Side-chain changes in a minibinder designed against ribosomal protein uS8

The target is small ribosomal subunit protein uS8 from the Microgenomates group.

Target sequence: MVKDKKEMKKITKITVKNYPIGDFLIRLKNCVRAGKKEVVVDNTKLIESVAKTLKSMGYLSNVEKEGGILKVNLVYKSKMPILSDIILVSKPSNRVYISSEEIKKVRSPYMMILTTTSGIMSGGDAVKKNLGGEVIAKVL

Starting binder sequence: SEFEDMISRIIRILVRIRRMVMDILDEATEREKEEGREKSKEFKEYEKRMQDMARILMKMIDILLRILQ

Predicted structure:
């Protein structure tokens, strides 16, 4: 029992280190579902970049870094969140990549968020720059 | 397929309409606050109807998204 608890804590810590962006996005999704306005996570450069991209897209109103902590606020208008849905696409067990040409052919109302060689950006911006990359998530 | 393209376009339109409803209500709420008066019964009814419309639009969007899946 004690050995099992210590092993579970180590496994949880490794999981958070392995996919912090996914954890952040799931927390945003849960926050929307709960009607909450703020998410607080341990910051990384990649999480900060994703948060800033979401802010530029109009989904987040505030992105504040305090030391190793990132605080973000969801945009609400008349008590309703602008962010409607987040779907994780890439996972540690299955990374999903897309070319700029494939992005152009996508027939989905969701907006993609990509990791590219030039940084985190929306699918629309990636097409403009003729870039592909890893599809982190899609948002509505 | 052409069907899936049509459904996707309809979803995009519904998302835009829902955001317009939310924007209109937000502007009306801000104007009501600037006048410094308590929300009237008529304004509260209007607010509820607009929020209900936004919720109905989201349900329609959810239904159409499931059709694409």
């Amino acid at each position: 029992m004690v050995k099992d608890k210590k092993e579970m804590k180590k496994i949880t810590k490794i999981t958070v280190k392995n996919y912090p962006i996914g954890d952040f996005l799931i927390r945003l999704k849960n926050c929307v579902r709960a009607g909450k306005k703020e998410v607080v996570v341990d910051n990384t450069k990649l999480i900060e970049s994703v948060a800033k991209t979401l802010k530029s897209m109009g989904y987040l109103s505030n992105v504040e870094k305090e030391g190793g902590i990132l605080k973000v606020n969801l945009v609400y208008k008349s008590k309703m969140p602008i962010l409607s849905d987040i779907i994780l696409v890439s996972k540690p067990s299955n990374r999903v990549y897309i070319s700029s040409e494939e992005i152009k052919k996508v027939r989905s109302p969701y907006m993609m968020i990509l990791t590219t060689t030039s940084g985190i950006m929306s699918g629309g911006d990636a097409v403009k720059k003729n870039l592909g990359g890893e599809v982190i998530a899609k948002v509505l | 397929s052409e069907f899936e393209d049509m459904i996707s376009r309809i979803i995009r339109i519904l998302v835009r309409i829902r955001r317009m409803v939310m924007d209109i209500l937000d502007e009306a709420t801000e104007r009501e606050k600037e006048e410094g008066r308590e929300k009237s019964k008529e304004f509260k009814e209007y607010e509820k109807r607009m929020q209900d419309m936004a919720r109905i639009l989201m349900k329609m969007i959810d239904i159409l998204l499931r059709i694409l899946q």

All structures and effects on binding described here are computational predictions, not measurements.

The first trial makes the change Arg18Glu in the binder's first helix, and the variant is predicted to bind much worse. Arg18 only grazes Met80, Pro81 and Ser84 of the target, yet with glutamate no reliable complex is obtained. Those slight contacts do not explain so large an effect, although a negative charge may be unwelcome near the target's backbone carbonyls. The starting design remains the parent sequence, the best so far and the basis for the next change.

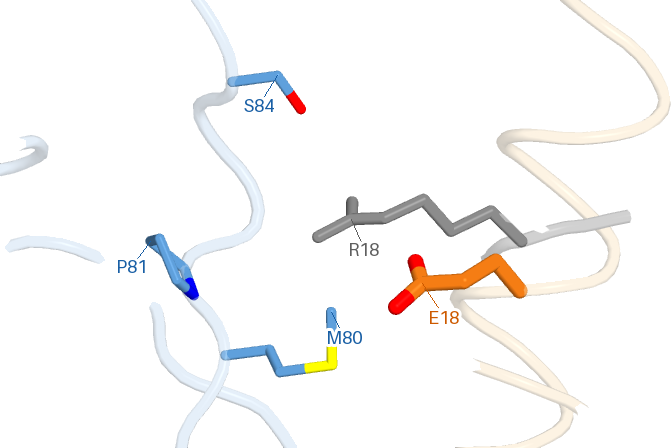
Arg18Glu is shown beside target Met80, Pro81 and Ser84, with the old side chain in gray, the new one in orange and target residues in blue. Dashes in these pictures mark polar contacts in a single prediction; the discussion ignores those that don't recur across predictions.

The second trial, Ile11Lys, also in the first helix, comes out far behind in the prediction. Ile11 rests against the ring of target Pro109, and the lysine variant has no dependable binding arrangement. A charged group is probably costly to bury against this nonpolar surface, and isoleucine is retained.

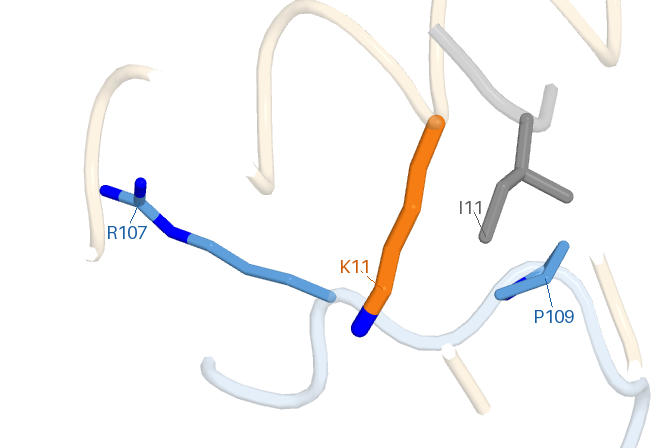
Ile11Lys is shown with target Arg107 and Pro109.

In the third trial, Leu25Asn is predicted to improve binding. Leucine, further along the first helix, merely lies against Ser78 in a target loop, whereas the asparagine amide forms a hydrogen bond with it. Binder Met22 also gains contact with Ser78, while a hydrogen bond from the backbone of binder Asp26 to that serine is lost. Giving a small polar residue a polar partner plausibly accounts for the net gain, and Asn25 enters the parent sequence.

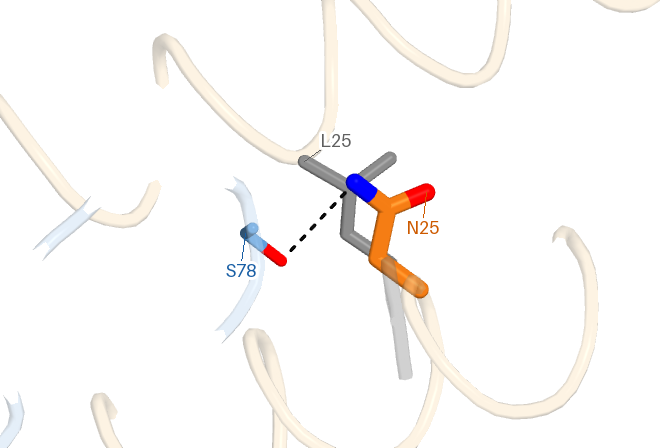
Leu25Asn is shown with target Ser78.

The fourth trial combines Arg12Lys/Glu35Lys/Ala54Ile/Met58Gln and is predicted to bind much better. Lys12 stays against target Pro109 but gives up the arginine's hydrogen bonds to the backbone of Ser108 and Pro109. Binder position 35 has no persistent target contact in either form. In the second helix, Ile54 offers target Met80 a larger nonpolar surface than alanine did. Gln58 also reaches Met80, and it forms a hydrogen bond with target Ser84, which the methionine only touched.

Meanwhile, binder Arg18 acquires hydrogen bonds to the target's Ile82 backbone and Ser84, and binder Arg19 settles against target Lys77. Better packing around Met80 and a polar network around Ser84 are reasonable explanations, but no single change can be credited. All four are carried forward.

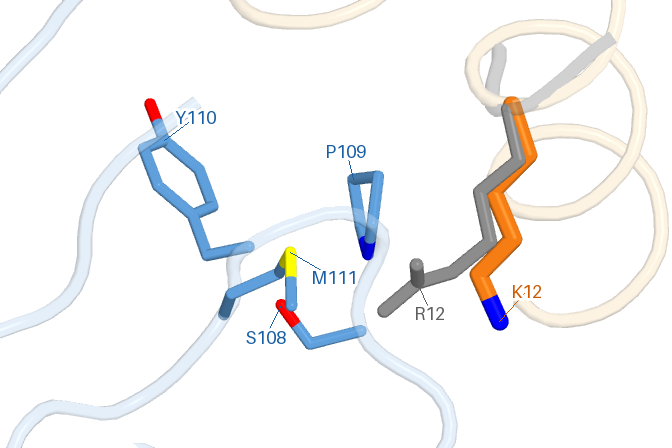
Arg12Lys is shown with target Ser108, Pro109, Tyr110 and Met111.

The fifth trial, Lys41Pro/Leu65Ile, comes out ahead in the prediction. Both positions belong to the second helix, and neither residue at 41 makes lasting contact with the target. Leu65 touches target Tyr110 and Leu140, whereas Ile65 keeps only the nonpolar contact with Leu140. Elsewhere, binder Asp26 gains packing against target Ser78, and binder Met22 loses target Ile82. These contacts do not readily explain the improvement, which could come from either change. Both join the parent sequence.

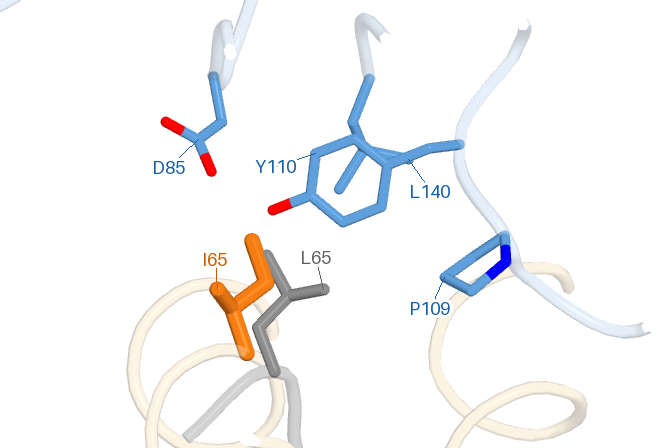
Leu65Ile is shown with target Asp85, Pro109, Tyr110 and Leu140.

Arg18Met/Leu68Tyr, the sixth trial, is predicted to impair binding severely. Methionine cannot reproduce the arginine's hydrogen bonds to target Ile82 and Ser84, and it only brushes the serine. Binder Arg19 takes up a bond to the Ile82 backbone but leaves target Lys77. At the end of the second helix, Tyr68 lies against target Pro109 as leucine did. The loss at position 18 is the likelier cause, though the tyrosine may contribute, and neither change is kept.

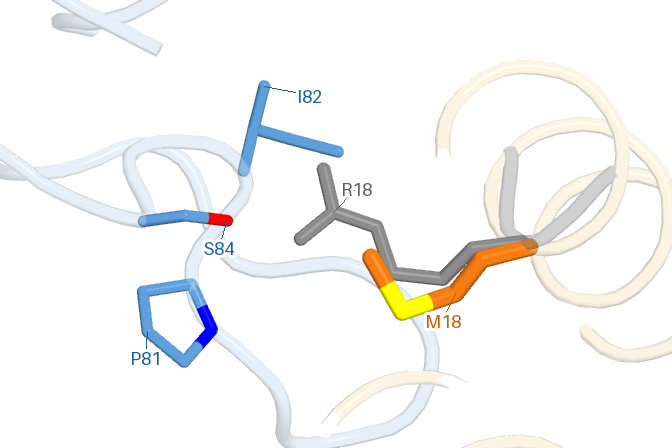
Arg18Met is shown with target Pro81, Ile82 and Ser84.

The seventh trial introduces Met22Gln/Asp26Leu, and the pair is predicted to be harmless, with no clear gain. Like the methionine, Gln22 touches target Lys77 and Met80, and it adds hydrogen bonds to the backbone of both. Leu26 stays against Lys77 and bonds to target Ser78 through its own backbone, but lacks the aspartate's side-chain bonds to that serine. Polar contacts gained at one position may offset those lost at the other. The parent sequence is unchanged.

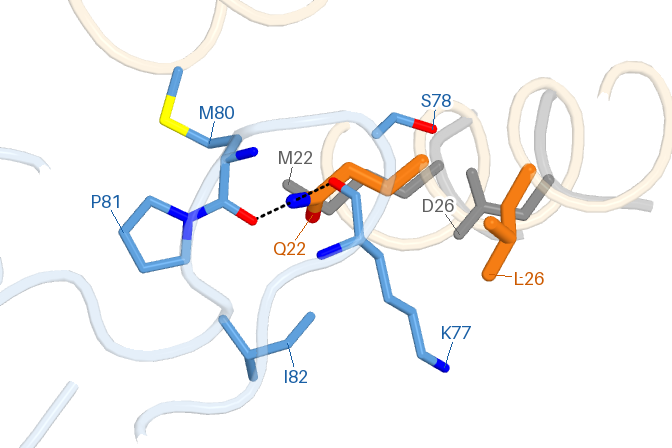
Met22Gln/Asp26Leu is shown with target Lys77, Ser78, Met80, Pro81 and Ile82.

In the eighth trial, Asp5Lys/Arg18Asn falls far behind in the prediction and is set aside. Asp5, near the start of the first helix, forms a salt bridge with target Arg107. Lysine carries the same charge as that arginine and makes no stable contact. Asn18 also loses touch with the target, suggesting that a polar side chain needs length to reach Ile82 and Ser84. Either loss could explain the result.

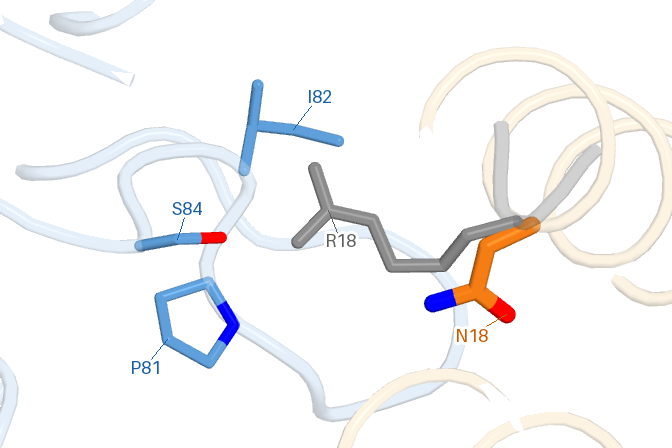
Arg18Asn is shown with target Pro81, Ile82 and Ser84.

The ninth trial, Arg18Leu/Asp26Tyr, is predicted to be very harmful. Leu18 has no hydrogen-bonding group on its side chain and no regular target contact. Tyr26 lies against target Lys77 but loses the bonds to Ser78, and binder Ile11 parts from target Leu140. Two polar attachments thus disappear together, so their separate costs are unknown. The parent sequence stands.

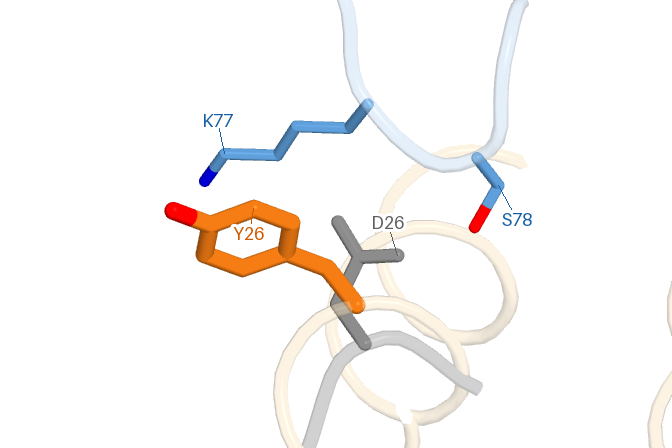
Asp26Tyr is shown with target Lys77 and Ser78.

With Ser8Asn, the tenth trial, the binder is predicted to bind worse. Both side chains sit on the first helix against target Pro109, but with asparagine, binder Leu68 loses that proline and binder Asp26 no longer packs against target Ser78. The larger residue may disturb the way the helices seat, and it is not adopted.

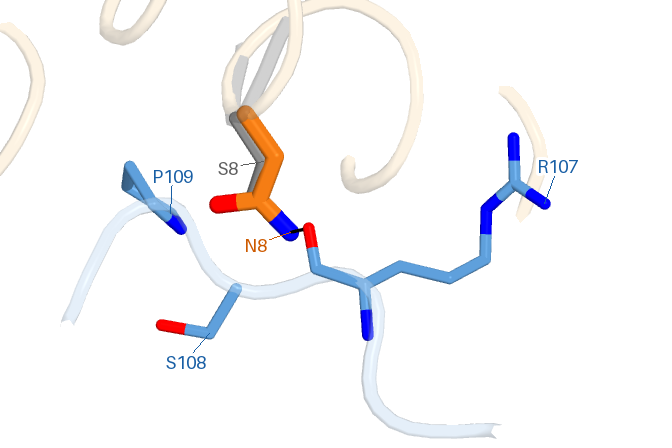
Ser8Asn is shown with target Arg107, Ser108 and Pro109.

The eleventh trial, Ser8Met, likewise comes out behind in the prediction. Methionine keeps the contact with target Pro109, and binder Leu68 again loses it. Since a polar and a nonpolar replacement behave alike, size seems to matter more here than polarity. Serine stays in the parent sequence.

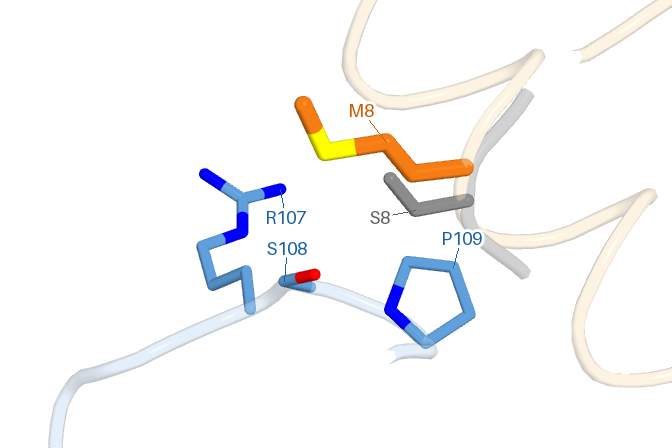
Ser8Met is shown with target Arg107, Ser108 and Pro109.

The twelfth trial, Asp5Gln/Lys12Gln/Arg18Leu/Arg19Tyr, is predicted to bind far worse. In the parent sequence these first-helix residues supply, respectively, the salt bridge to target Arg107, packing on Pro109, hydrogen bonds to Ile82 and Ser84, and packing on Lys77 and Ile82. The variant yields no trustworthy complex, so its contacts cannot be assessed. The result agrees with the other replacements of Arg18 without isolating that position, and all four changes are dropped.

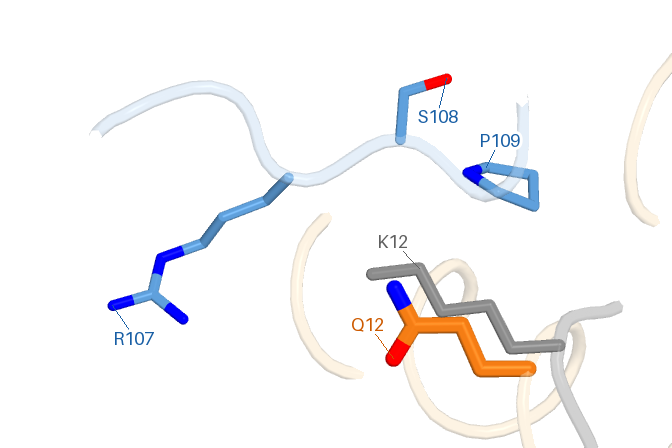
Lys12Gln is shown with target Arg107, Ser108 and Pro109.

In the thirteenth trial, Asp26Thr/Gln58Arg is predicted to impair binding greatly. Thr26 makes only glancing contact with target Lys77 and Ser78. Arg58 bonds to target Ser84, including its backbone, but leaves Met80, and binder Arg18 loses both its hydrogen bonds. The two arginines may compete for the same site, so that a well-bonded new residue comes at a neighbor's expense. The threonine may share the blame, and neither change is retained.

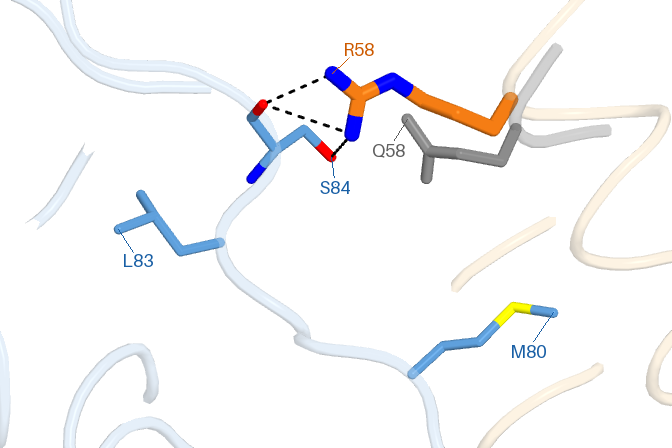
Gln58Arg is shown with target Met80, Leu83 and Ser84.

The fourteenth trial, Gln58Ser, comes out far behind in the prediction. Serine scarcely reaches target Met80 and makes no bond to Ser84. Binder Arg18 also loses its bond to the target's Ile82 backbone, and binder Val15 loses target Leu140. This single change suggests that glutamine has the right length and polarity to span Met80 and Ser84 while supporting Arg18. Gln58 is kept.

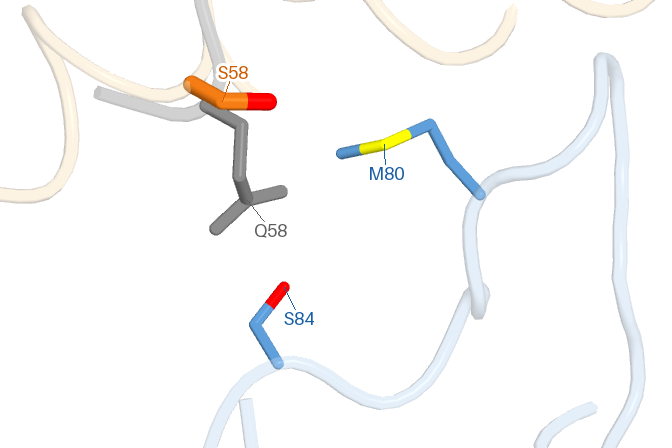
Gln58Ser is shown with target Met80 and Ser84.

Ser8Asn/Ile11Val/Arg19Tyr/Asp26Gly, the fifteenth trial, is predicted to be strongly harmful. Asn8 adds a contact with target Arg107, but the shorter Val11 holds Pro109 without reaching Leu140. Tyr19 keeps target Ile82 and loses Lys77, while Gly26, having no side chain, hardly meets Ser78. Binder Gln51 also loses its hydrogen bond to the Ser78 backbone. Ser8Asn is unfavorable alone, and the thinner contacts elsewhere probably add to its cost. The parent sequence is retained.

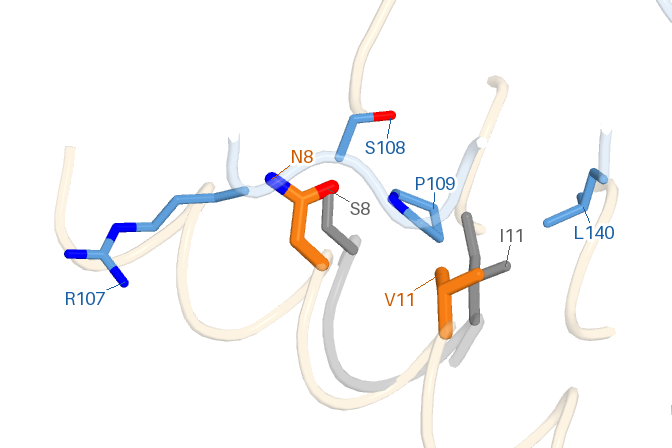
Ser8Asn/Ile11Val is shown with target Arg107, Ser108, Pro109 and Leu140.

The sixteenth trial, Asp5Gln/Asp26Trp, is predicted to bind much worse. Gln5 still touches target Arg107, but a neutral hydrogen bond replaces the salt bridge. Trp26 lies against target Lys77 and bonds to Ser78 only through its own backbone. Leu26 made the same contacts without a net penalty, so the lost charge at position 5, the tryptophan's bulk or the absence of a compensating Gln22 may be responsible. Neither change is carried forward.

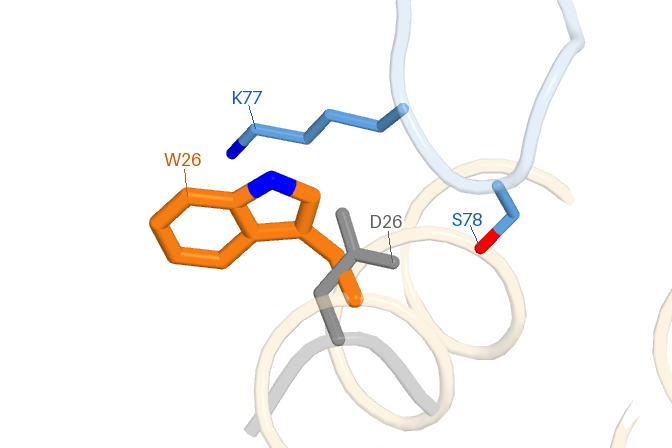
Asp26Trp is shown with target Lys77 and Ser78.

The best design overall is the parent sequence established in the fifth trial, Arg12Lys/Leu25Asn/Glu35Lys/Lys41Pro/Ala54Ile/Met58Gln/Leu65Ile. It is predicted to bind much better than the starting design, and its interface is modelled with confidence.

Final binder sequence: SEFEDMISRIIKILVRIRRMVMDINDEATEREKEKGREKSPEFKEYEKRMQDMIRILQKMIDILIRILQ

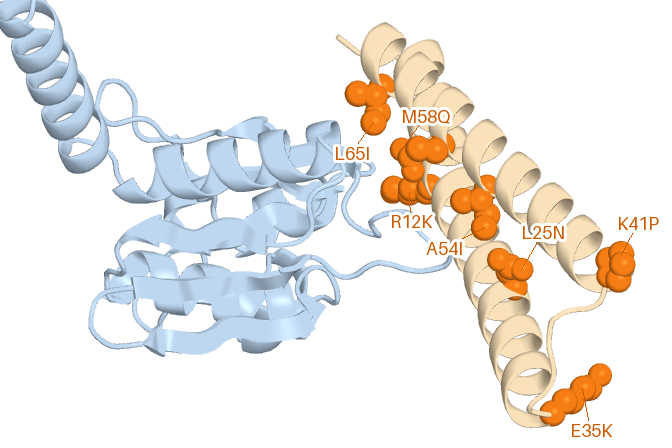
The whole final complex is shown with the target in pale blue, the binder in pale orange and the side chains that differ from the start as orange spheres.

The predictions favor a binder that meets the target's Ile82 backbone and Ser84 with long hydrogen-bonding side chains, Arg18 and Gln58, and covers target Met80 with Met22, Ile54 and Gln58. At the target's Lys77 and Ser78 loop they favor polar partners: a salt bridge from Asp23 to the lysine, and hydrogen bonds from Asn25, Asp26 and Gln51 to the serine. Target Pro109 and Leu140 suit nonpolar packing from binder Ile11, Val15, Ile65 and Leu68, with a small residue at position 8, while target Arg107 is matched by the acidic Asp5.

The clearest changes to avoid, each predicted to be harmful alone, are glutamate at binder position 18, lysine at 11, serine at 58 and the larger asparagine or methionine at 8. Every variant lacking Arg18 or Asp5 fares poorly, although the evidence for Asp5 comes only from combined changes. The same limit applies to Asp26, whose replacement is predicted to be tolerated only as leucine alongside Gln22.